Student: A tryptophan on a helix, just ahead of a loop, marks this site. The target is a winged helix-turn-helix transcriptional regulator from Rhodococcus, and the binder is a nanobody.

The target sequence is: MAYKYEAVATDLQHRMTWNEWAVGDQLPGIHELAAHYAVSPSVVKDAQEVLRKEGFIETRQGRGSFVVSIPEPGDMTLGIRRHLEAIRADLAEARDAVVRAERRLAELSETIV

The starting nanobody, numbered sequentially rather than by an antibody scheme, is: EVKLVESGGGLVQPGGSLRLSCAASGRPLSDYQSGWYRQTPGKQRDLVAGISGEGDTYYGDSVKGRFTISRDNTKNTVYLQMNSLKPEDTAVYYCAATYNNNETRGSERYWGQGTQVTVSS

Co-folded model of the target and the binder:
Amino acid sequence: MAYKYEAVATDLQHRMTWNEWAVGDQLPGIHELAAHYAVSPSVVKDAQEVLRKEGFIETRQGRGSFVVSIPEPGDMTLGIRRHLEAIRADLAEARDAVVRAERRLAELSETIV
Amino acid sequence: EVKLVESGGGLVQPGGSLRLSCAASGRPLSDYQSGWYRQTPGKQRDLVAGISGEGDTYYGDSVKGRFTISRDNTKNTVYLQMNSLKPEDTAVYYCAATYNNNETRGSERYWGQGTQVTVSS
Repeated sequence: MAYKYEAVATDLQHRMTWNEWAVGDQLPGIHELAAHYAVSPSVVKDAQEVLRKEGFIETRQGRGSFVVSIPEPGDMTLGIRRHLEAIRADLAEARDAVVRAERRLAELSETIV
Repeated sequence: EVKLVESGGGLVQPGGSLRLSCAASGRPLSDYQSGWYRQTPGKQRDLVAGISGEGDTYYGDSVKGRFTISRDNTKNTVYLQMNSLKPEDTAVYYCAATYNNNETRGSERYWGQGTQVTVSS
């Protein structure tokens, strides 16, 4: 079950990725976004924190939040997914190597009296 | 550097269809992310649909399943096919072409003049 702020962050990212706001543009204020999504301002703040941690927005004191980076829509989603798949494949390979090493240790242990 | 001209707007009954066109000159639209936006008086422009240089598409939730964005590179034109139109689709529709530059933290963005779509009985 996804938290409300994760759903808001995902939707904001899609709107940014598709240039509802381009790089350099200011996002709507927290209260305007809260009204748009029918959530509390706290939920919007949490969603913006996700975007800030990913490097997509930055907050400028007294001026609000601004778009600072967006990847290409197709390349970003596909690229991230392919990266995750590659990492998971590497982890699976490492796990198999550990299992093989443990089997060899077990086999050697059986040959020792 | 890019000039955009929208056409195809007009008056249509609820449930009807319209096809908007956005003809570009100056540079190929395949170098840009293109999109359709709409605006009612007193409100911000809302993203309706987008298409990337590679042909990936996006639709706003309120138009998903009813609208289709496409691009014809030989005519350097982006289209918005609008089906099952509702009164709440009434707005001025704008075409835009955008290139974001993450290194400079800026963008190139070109807008058309807008075309009125009115959905009314």

How do they meet?

Tutor: That tryptophan is target W18, and the nanobody's CDR1, CDR2 and framework gather around it. CDR3 covers target N19 through D25 and reaches V68 through I70. The structures and binding outcomes here are all predictions, with no affinity measurements behind them.

Student: The first round is S107->A in CDR3. The serine hydrogen-bonds to the backbone of target V23. What happens without its hydroxyl?

Tutor: The edit is computed to be neutral, so the starting design stays. Alanine only grazes target A22 and V23, which suggests that this hydrogen bond is dispensable.

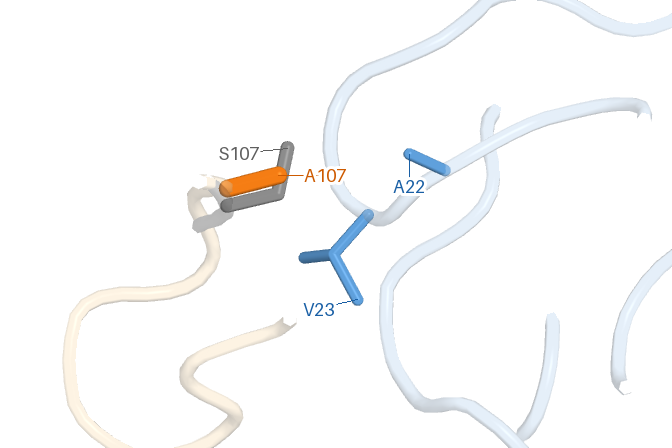
S107->A beside target A22 and V23, with the old side chain gray, the new one orange and target residues blue. These views use one predicted model apiece and draw its polar contacts as dashes; a bond that most other predictions lack is treated as absent in the text.

Student: What about T98->I? This CDR3 threonine rests against target N19.

Tutor: Predicted binding is about the same, and threonine stays. Isoleucine also rests on N19. Binder Q33 and R109 trade their hydrogen bonds with N19 for others to the target backbone, so gains and losses may cancel.

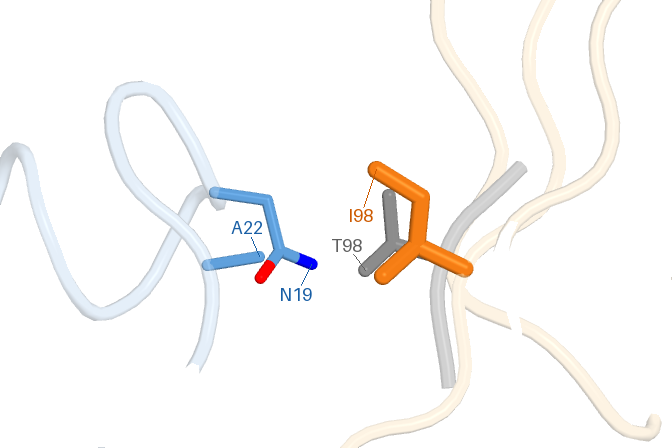
T98->I with target N19 and A22.

Student: In CDR2, D56 lies against target W18. How does D56->A fare?

Tutor: It makes neither a better nor a poorer predicted binder, and is not kept. Alanine just brushes target W18 and D75, while binder Y58 picks up target H14. The aspartate seems to contribute little.

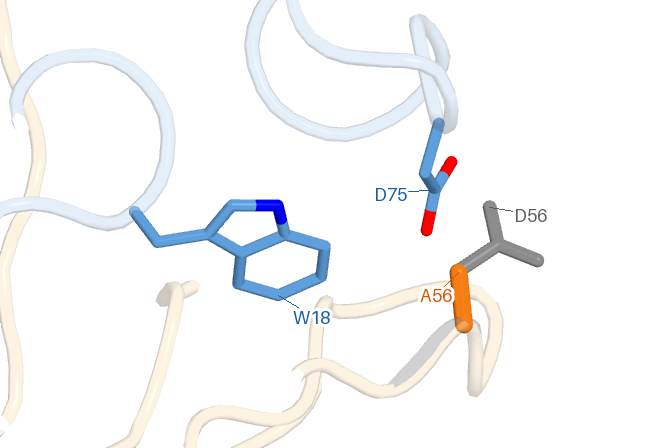
D56->A with target W18 and D75.

Student: Binder Y58, also in CDR2, leans on target W18 too. What does Y58->R do?

Tutor: It is computed to be neutral, so tyrosine remains. Arginine lies against target H14 and W18 and hydrogen-bonds to H14, but binder L47 loses W18 and R109 stops packing against target N19. Those losses may offset the new bond.

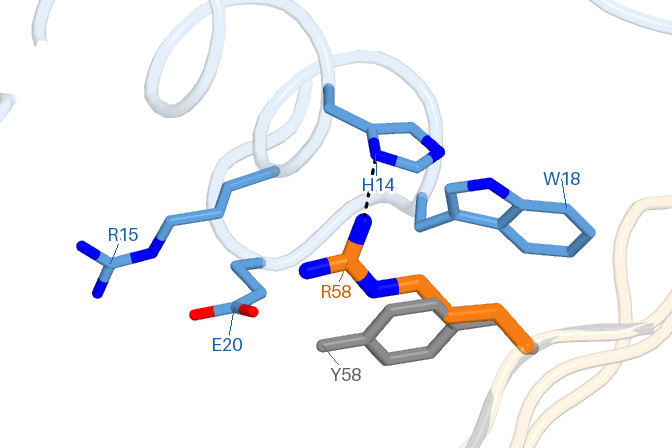
Y58->R among target H14, R15, W18 and E20.

Student: Next is G106->T, at a CDR3 glycine that hardly reaches target V23.

Tutor: This is a better predicted binder and becomes the best design so far. Threonine hardly reaches V23 either, so the contacts do not explain the gain. Replacing a flexible glycine with a branched residue might steady the loop.

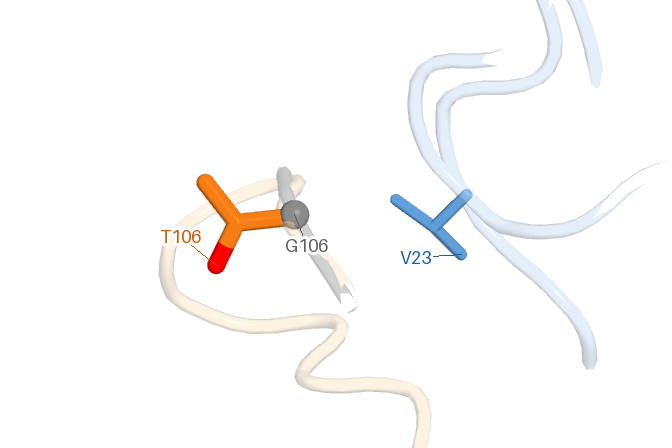
G106->T beside target V23.

Student: With T106 in place, what about R109->H? This CDR3 arginine hydrogen-bonds to the backbone of target N19 and rests on A22.

Tutor: The edit is computed to be strongly unfavorable, and arginine stays. The variant has no reliable bound structure from which to read contacts. Histidine is shorter and mostly uncharged, so it probably cannot replace arginine's reach beside this acidic target loop.

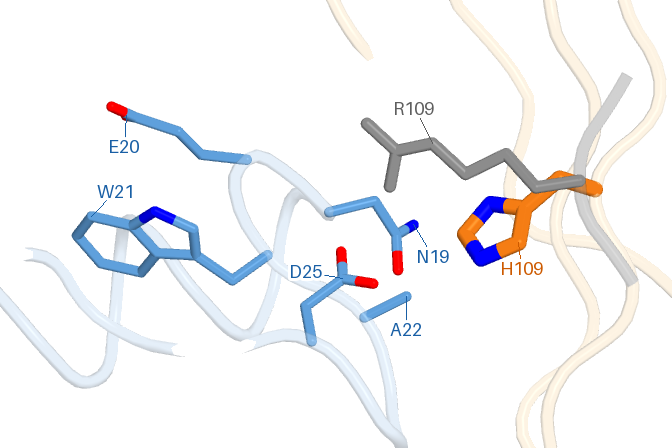
R109->H with target N19, E20, W21, A22 and D25.

Student: Now Q33->Y + T57->K. In CDR1, Q33 lies on target W18 and hydrogen-bonds to N19 and the T17 backbone. In CDR2, T57 only skims W18.

Tutor: Together they leave predicted binding about level, and neither is kept. Tyrosine lacks the hydrogen bonds but contacts target W18 and L78, while lysine still only skims W18. New nonpolar contact may compensate, though the two effects cannot be separated.

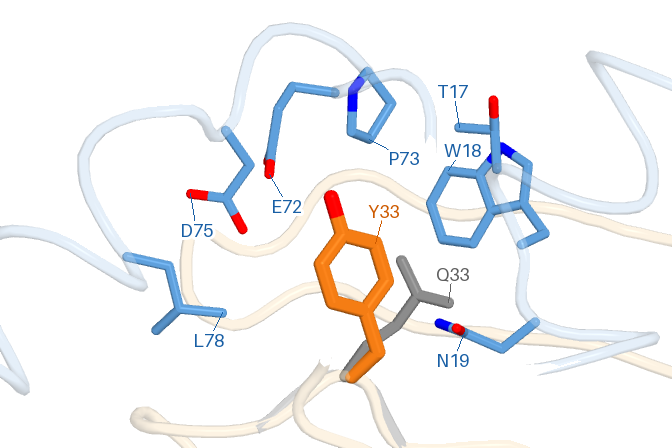
Q33->Y with nearby target residues including T17, W18, N19 and L78.

Student: And Q33->P, at that same glutamine touching target T17, W18 and N19?

Tutor: It gives a far poorer predicted binder and is dropped. No dependable binding arrangement emerges. Proline cannot supply glutamine's hydrogen bonds, and its ring restricts the backbone. Since the tyrosine variant holds level without those bonds, backbone distortion is the likelier cause.

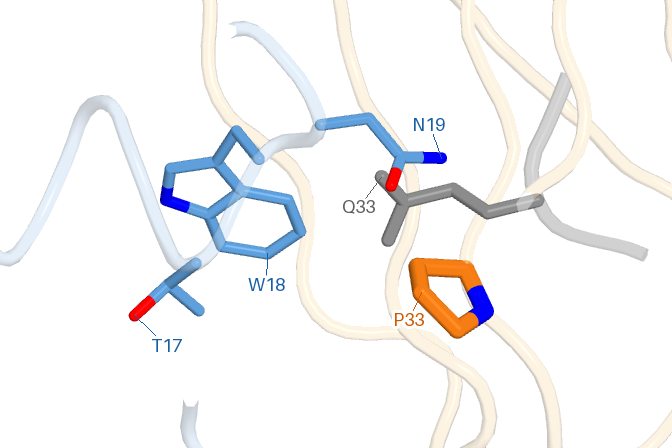
Q33->P with target T17, W18 and N19.

Student: What of Q33->Y + Y58->H? Q33 has those same three partners, and Y58 now rests on target H14 and W18.

Tutor: The pair is computed to be unfavorable and is set aside. Y33 touches target W18 and N19 without hydrogen bonds, and H58 keeps W18 but loses H14. Weakening two holds on one helix may be too much, but neither edit can be blamed alone.

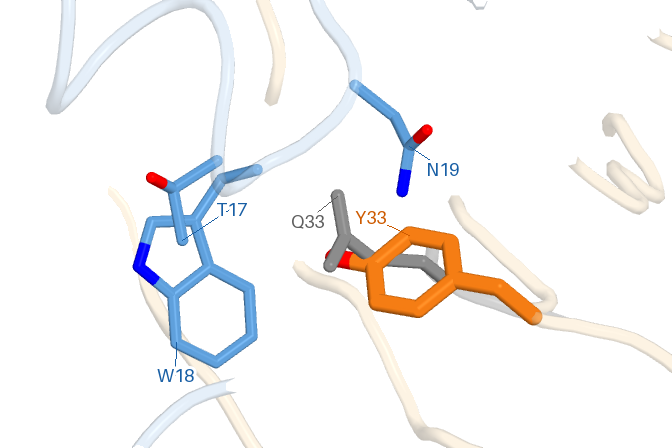
Q33->Y beside target T17, W18 and N19.

Student: Suppose those two residues, with the same contacts, change by Q33->Y + Y58->R instead.

Tutor: That is also a poorer predicted binder than the best design so far. R58 keeps target H14 and W18, but Y33 now lies against target P73, without glutamine's partners. Each edit appears in an earlier neutral round, so tolerance seems to depend on the surrounding sequence.

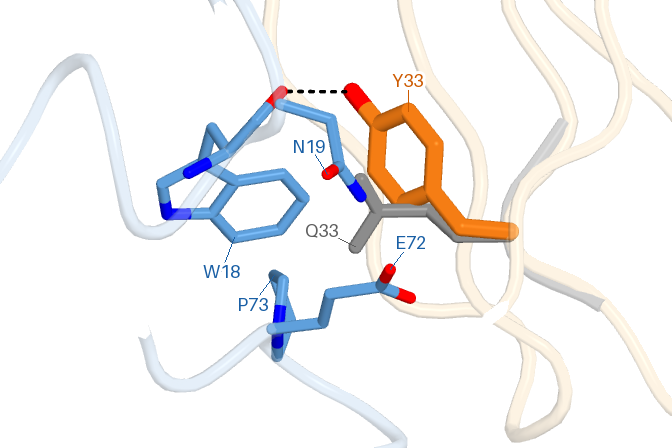
Q33->Y with target W18, N19, E72 and P73.

Student: How about G50->Y + N102->S? G50 in CDR2 is just within reach of target W18. N102 in CDR3 contacts target S69 and hydrogen-bonds to the I70 backbone.

Tutor: The combination is computed to be highly unfavorable and is discarded. The binder cannot be placed with confidence. A tyrosine ring could crowd W18 where glycine leaves room, and serine could be too short to reach I70. Either or both may be responsible.

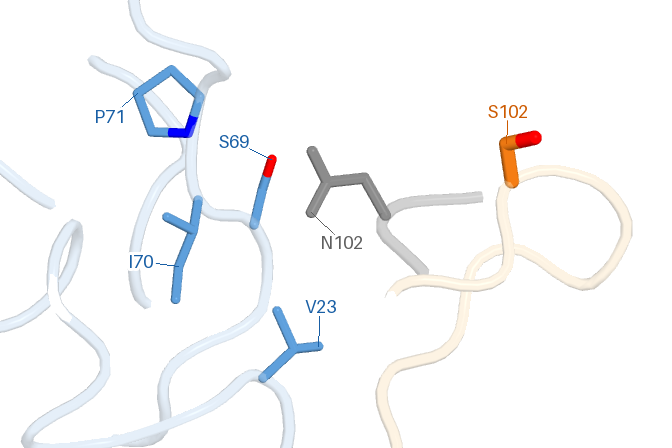
N102->S, overlaid on the earlier design's pose, with target V23, S69, I70 and P71.

Student: In the best design so far, D56 only grazes target W18. What comes of D56->F?

Tutor: A poorer predicted binder, so aspartate stays. Phenylalanine settles against target W18, P73 and G74, and those added contacts do not explain the loss. Since alanine is tolerated here, bulk may be the difficulty.

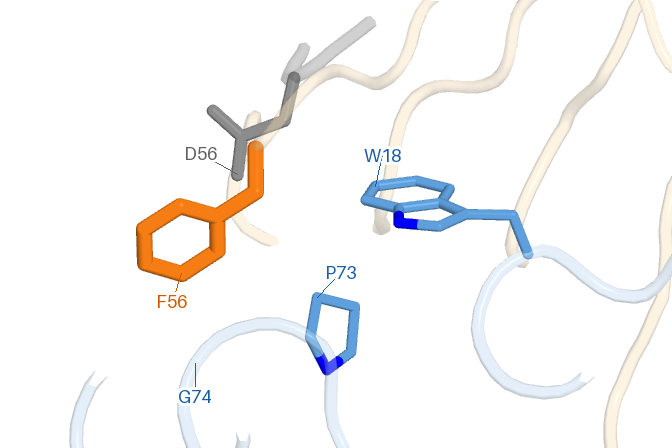
D56->F with target W18, P73 and G74.

Student: I51->V shortens a CDR2 residue that has only faint contact with target W18. Does it matter?

Tutor: The prediction is essentially unchanged, and isoleucine is retained. Valine's contact is equally faint, as might be expected from exchanging similar branched side chains at the margin of the site.

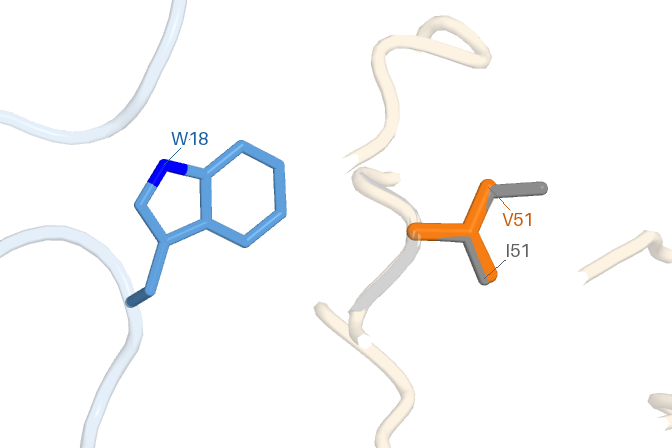
I51->V beside target W18.

Student: And T57->M, where the threonine skims target W18?

Tutor: It is computed to be neutral and is not carried forward. Methionine engages W18 no more than threonine does, despite its length, so this side chain may point away.

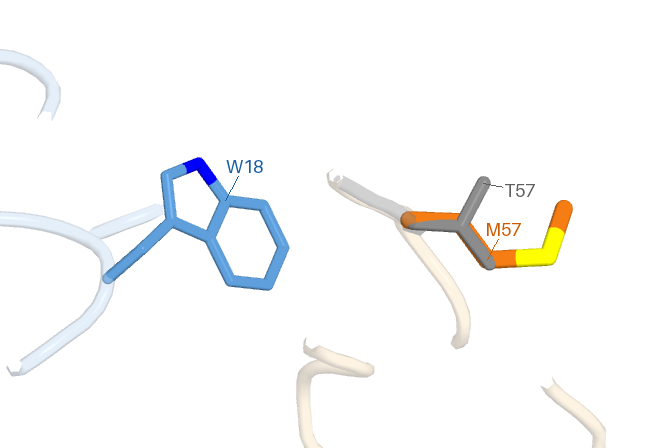
T57->M beside target W18.

Student: Next comes D31->E + Y58->D. D31 in CDR1 has no consistent target partner, while Y58 lies against target H14 and W18.

Tutor: The pair is computed to be favorable, and both edits join T106 in the best design so far. D58 keeps both contacts and hydrogen-bonds to H14, while E31 still has no consistent partner. Binder Y37 gains a hydrogen bond to the target W18 backbone, L47 a backbone hydrogen bond with target E20, and R109 a salt bridge to target D25. A smaller residue at 58 may let the binder sit closer, although this round does not isolate it.

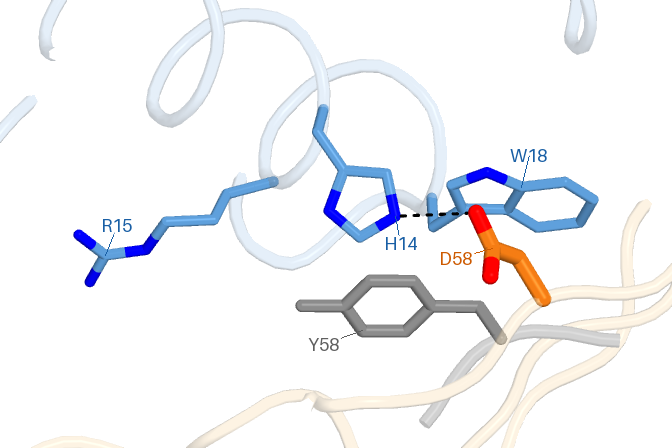
Y58->D with target H14, R15 and W18.

Student: Then D58->G removes the side chain that touches target H14 and W18 and hydrogen-bonds to H14. What follows?

Tutor: The result is a better predicted binder, and G58 is carried forward. Glycine scarcely contacts either residue, but neighboring binder Y59 gains a backbone hydrogen bond with H14. Removing the side chain plausibly lets the main chain approach the target helix, without the cost of partly burying a charge.

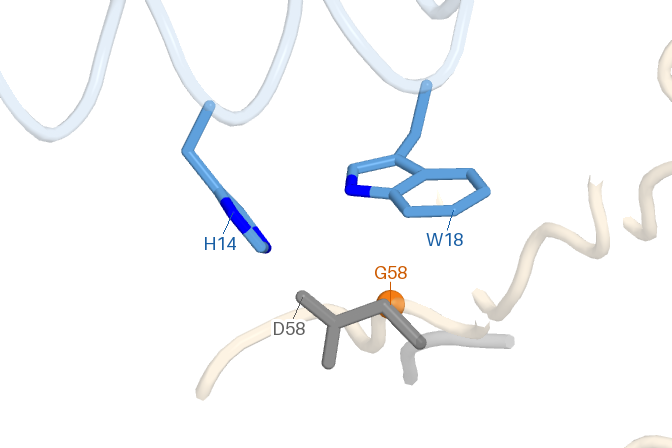
D58->G with target H14 and W18.

Student: E103->R reverses a charge in CDR3, at a residue with no lasting target contact. What is the effect?

Tutor: Computed binding hardly moves, so glutamate stays. Arginine finds no lasting partner either. A salt bridge appears between binder E31 and target R82, with no evident benefit.

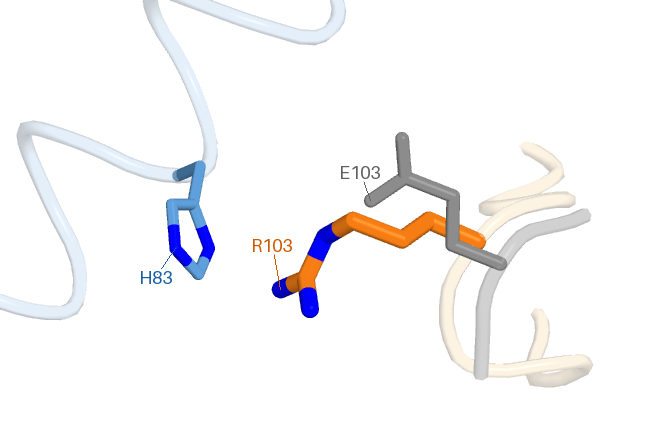
E103->R with target H83.

Student: What about S107->D? The serine now both rests on target V23 and hydrogen-bonds to its backbone.

Tutor: That makes a much poorer predicted binder, and serine is kept. Aspartate preserves the hydrogen bond but loses the packing. Binder N100 gains target I70 while losing both its hydrogen bond and its packing with V23, and binder Y37 loses target E20. Since alanine is tolerated in the earlier round, the likely trouble is a larger, charged group disturbing the fit of CDR3 against an acidic loop.

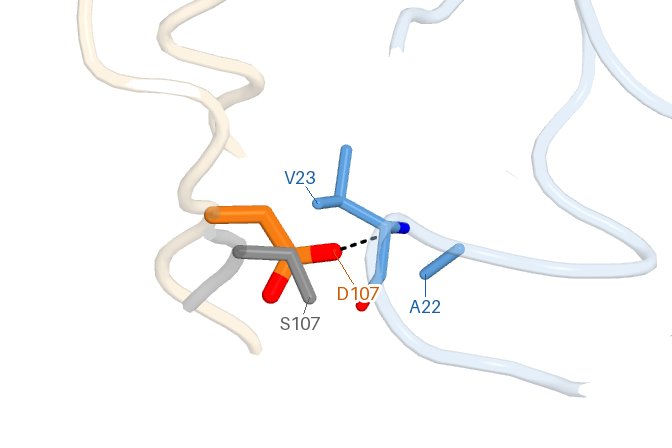
S107->D with target A22 and V23.

Student: How does T57->L fare, at the threonine that skims target W18?

Tutor: It is computed to be neutral and is not adopted. Leucine also just skims W18. Binder S52 and D56 gain contact with W18, and N100 with target I70, but these apparently add little.

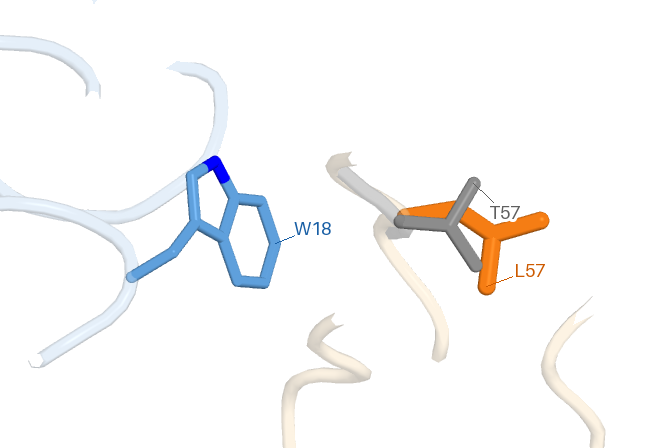
T57->L beside target W18.

Student: Which design comes out best overall?

Tutor: The one carrying D31->E + Y58->G + G106->T. It is a far better predicted binder than the start, and its interface is modelled with confidence.

Its sequence is: EVKLVESGGGLVQPGGSLRLSCAASGRPLSEYQSGWYRQTPGKQRDLVAGISGEGDTGYGDSVKGRFTISRDNTKNTVYLQMNSLKPEDTAVYYCAATYNNNETRTSERYWGQGTQVTVSS

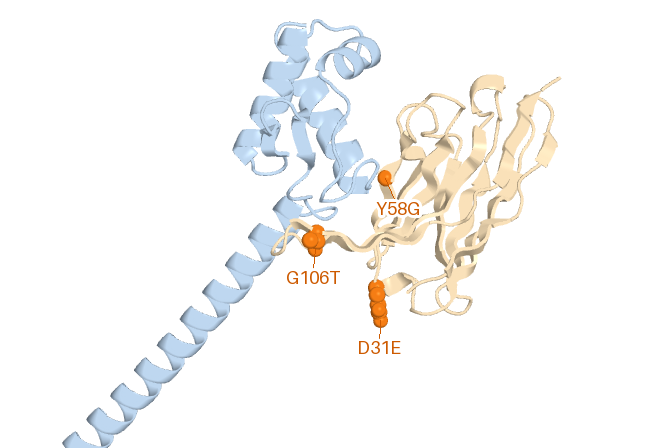
The whole final complex, with the target pale blue, the binder pale orange and side chains that differ from the start as orange spheres.

Student: So what does this target want from a binder?

Tutor: The predictions favor a close fit around target W18 and N19, with hydrogen bonds to the target's backbone. Binder Q33 and L47 lie against W18, while Q33, Y37 and R109 bond to the backbone of target T17, W18 and N19 respectively. At binder 109 they favor arginine, whose long, positive side chain also pairs with target D25.

Elsewhere in CDR3, the amide of N100 holds target N19 and V23, N102 reaches the target I70 backbone, and R105 pairs with target E58, though no round isolates their contributions. The predictions prefer glycine at binder 58, threonine over glycine at 106, and a small, uncharged residue at 107. Position 57 accepts varied side chains.

They disfavor proline at binder 33, histidine at 109, aspartate at 107 and phenylalanine at 56. They also disfavor tyrosine at 33 combined with histidine or arginine at 58, and tyrosine at 50 combined with serine at 102. Near the target's tryptophan, they favor leaving room for the binder's backbone over adding aromatic bulk.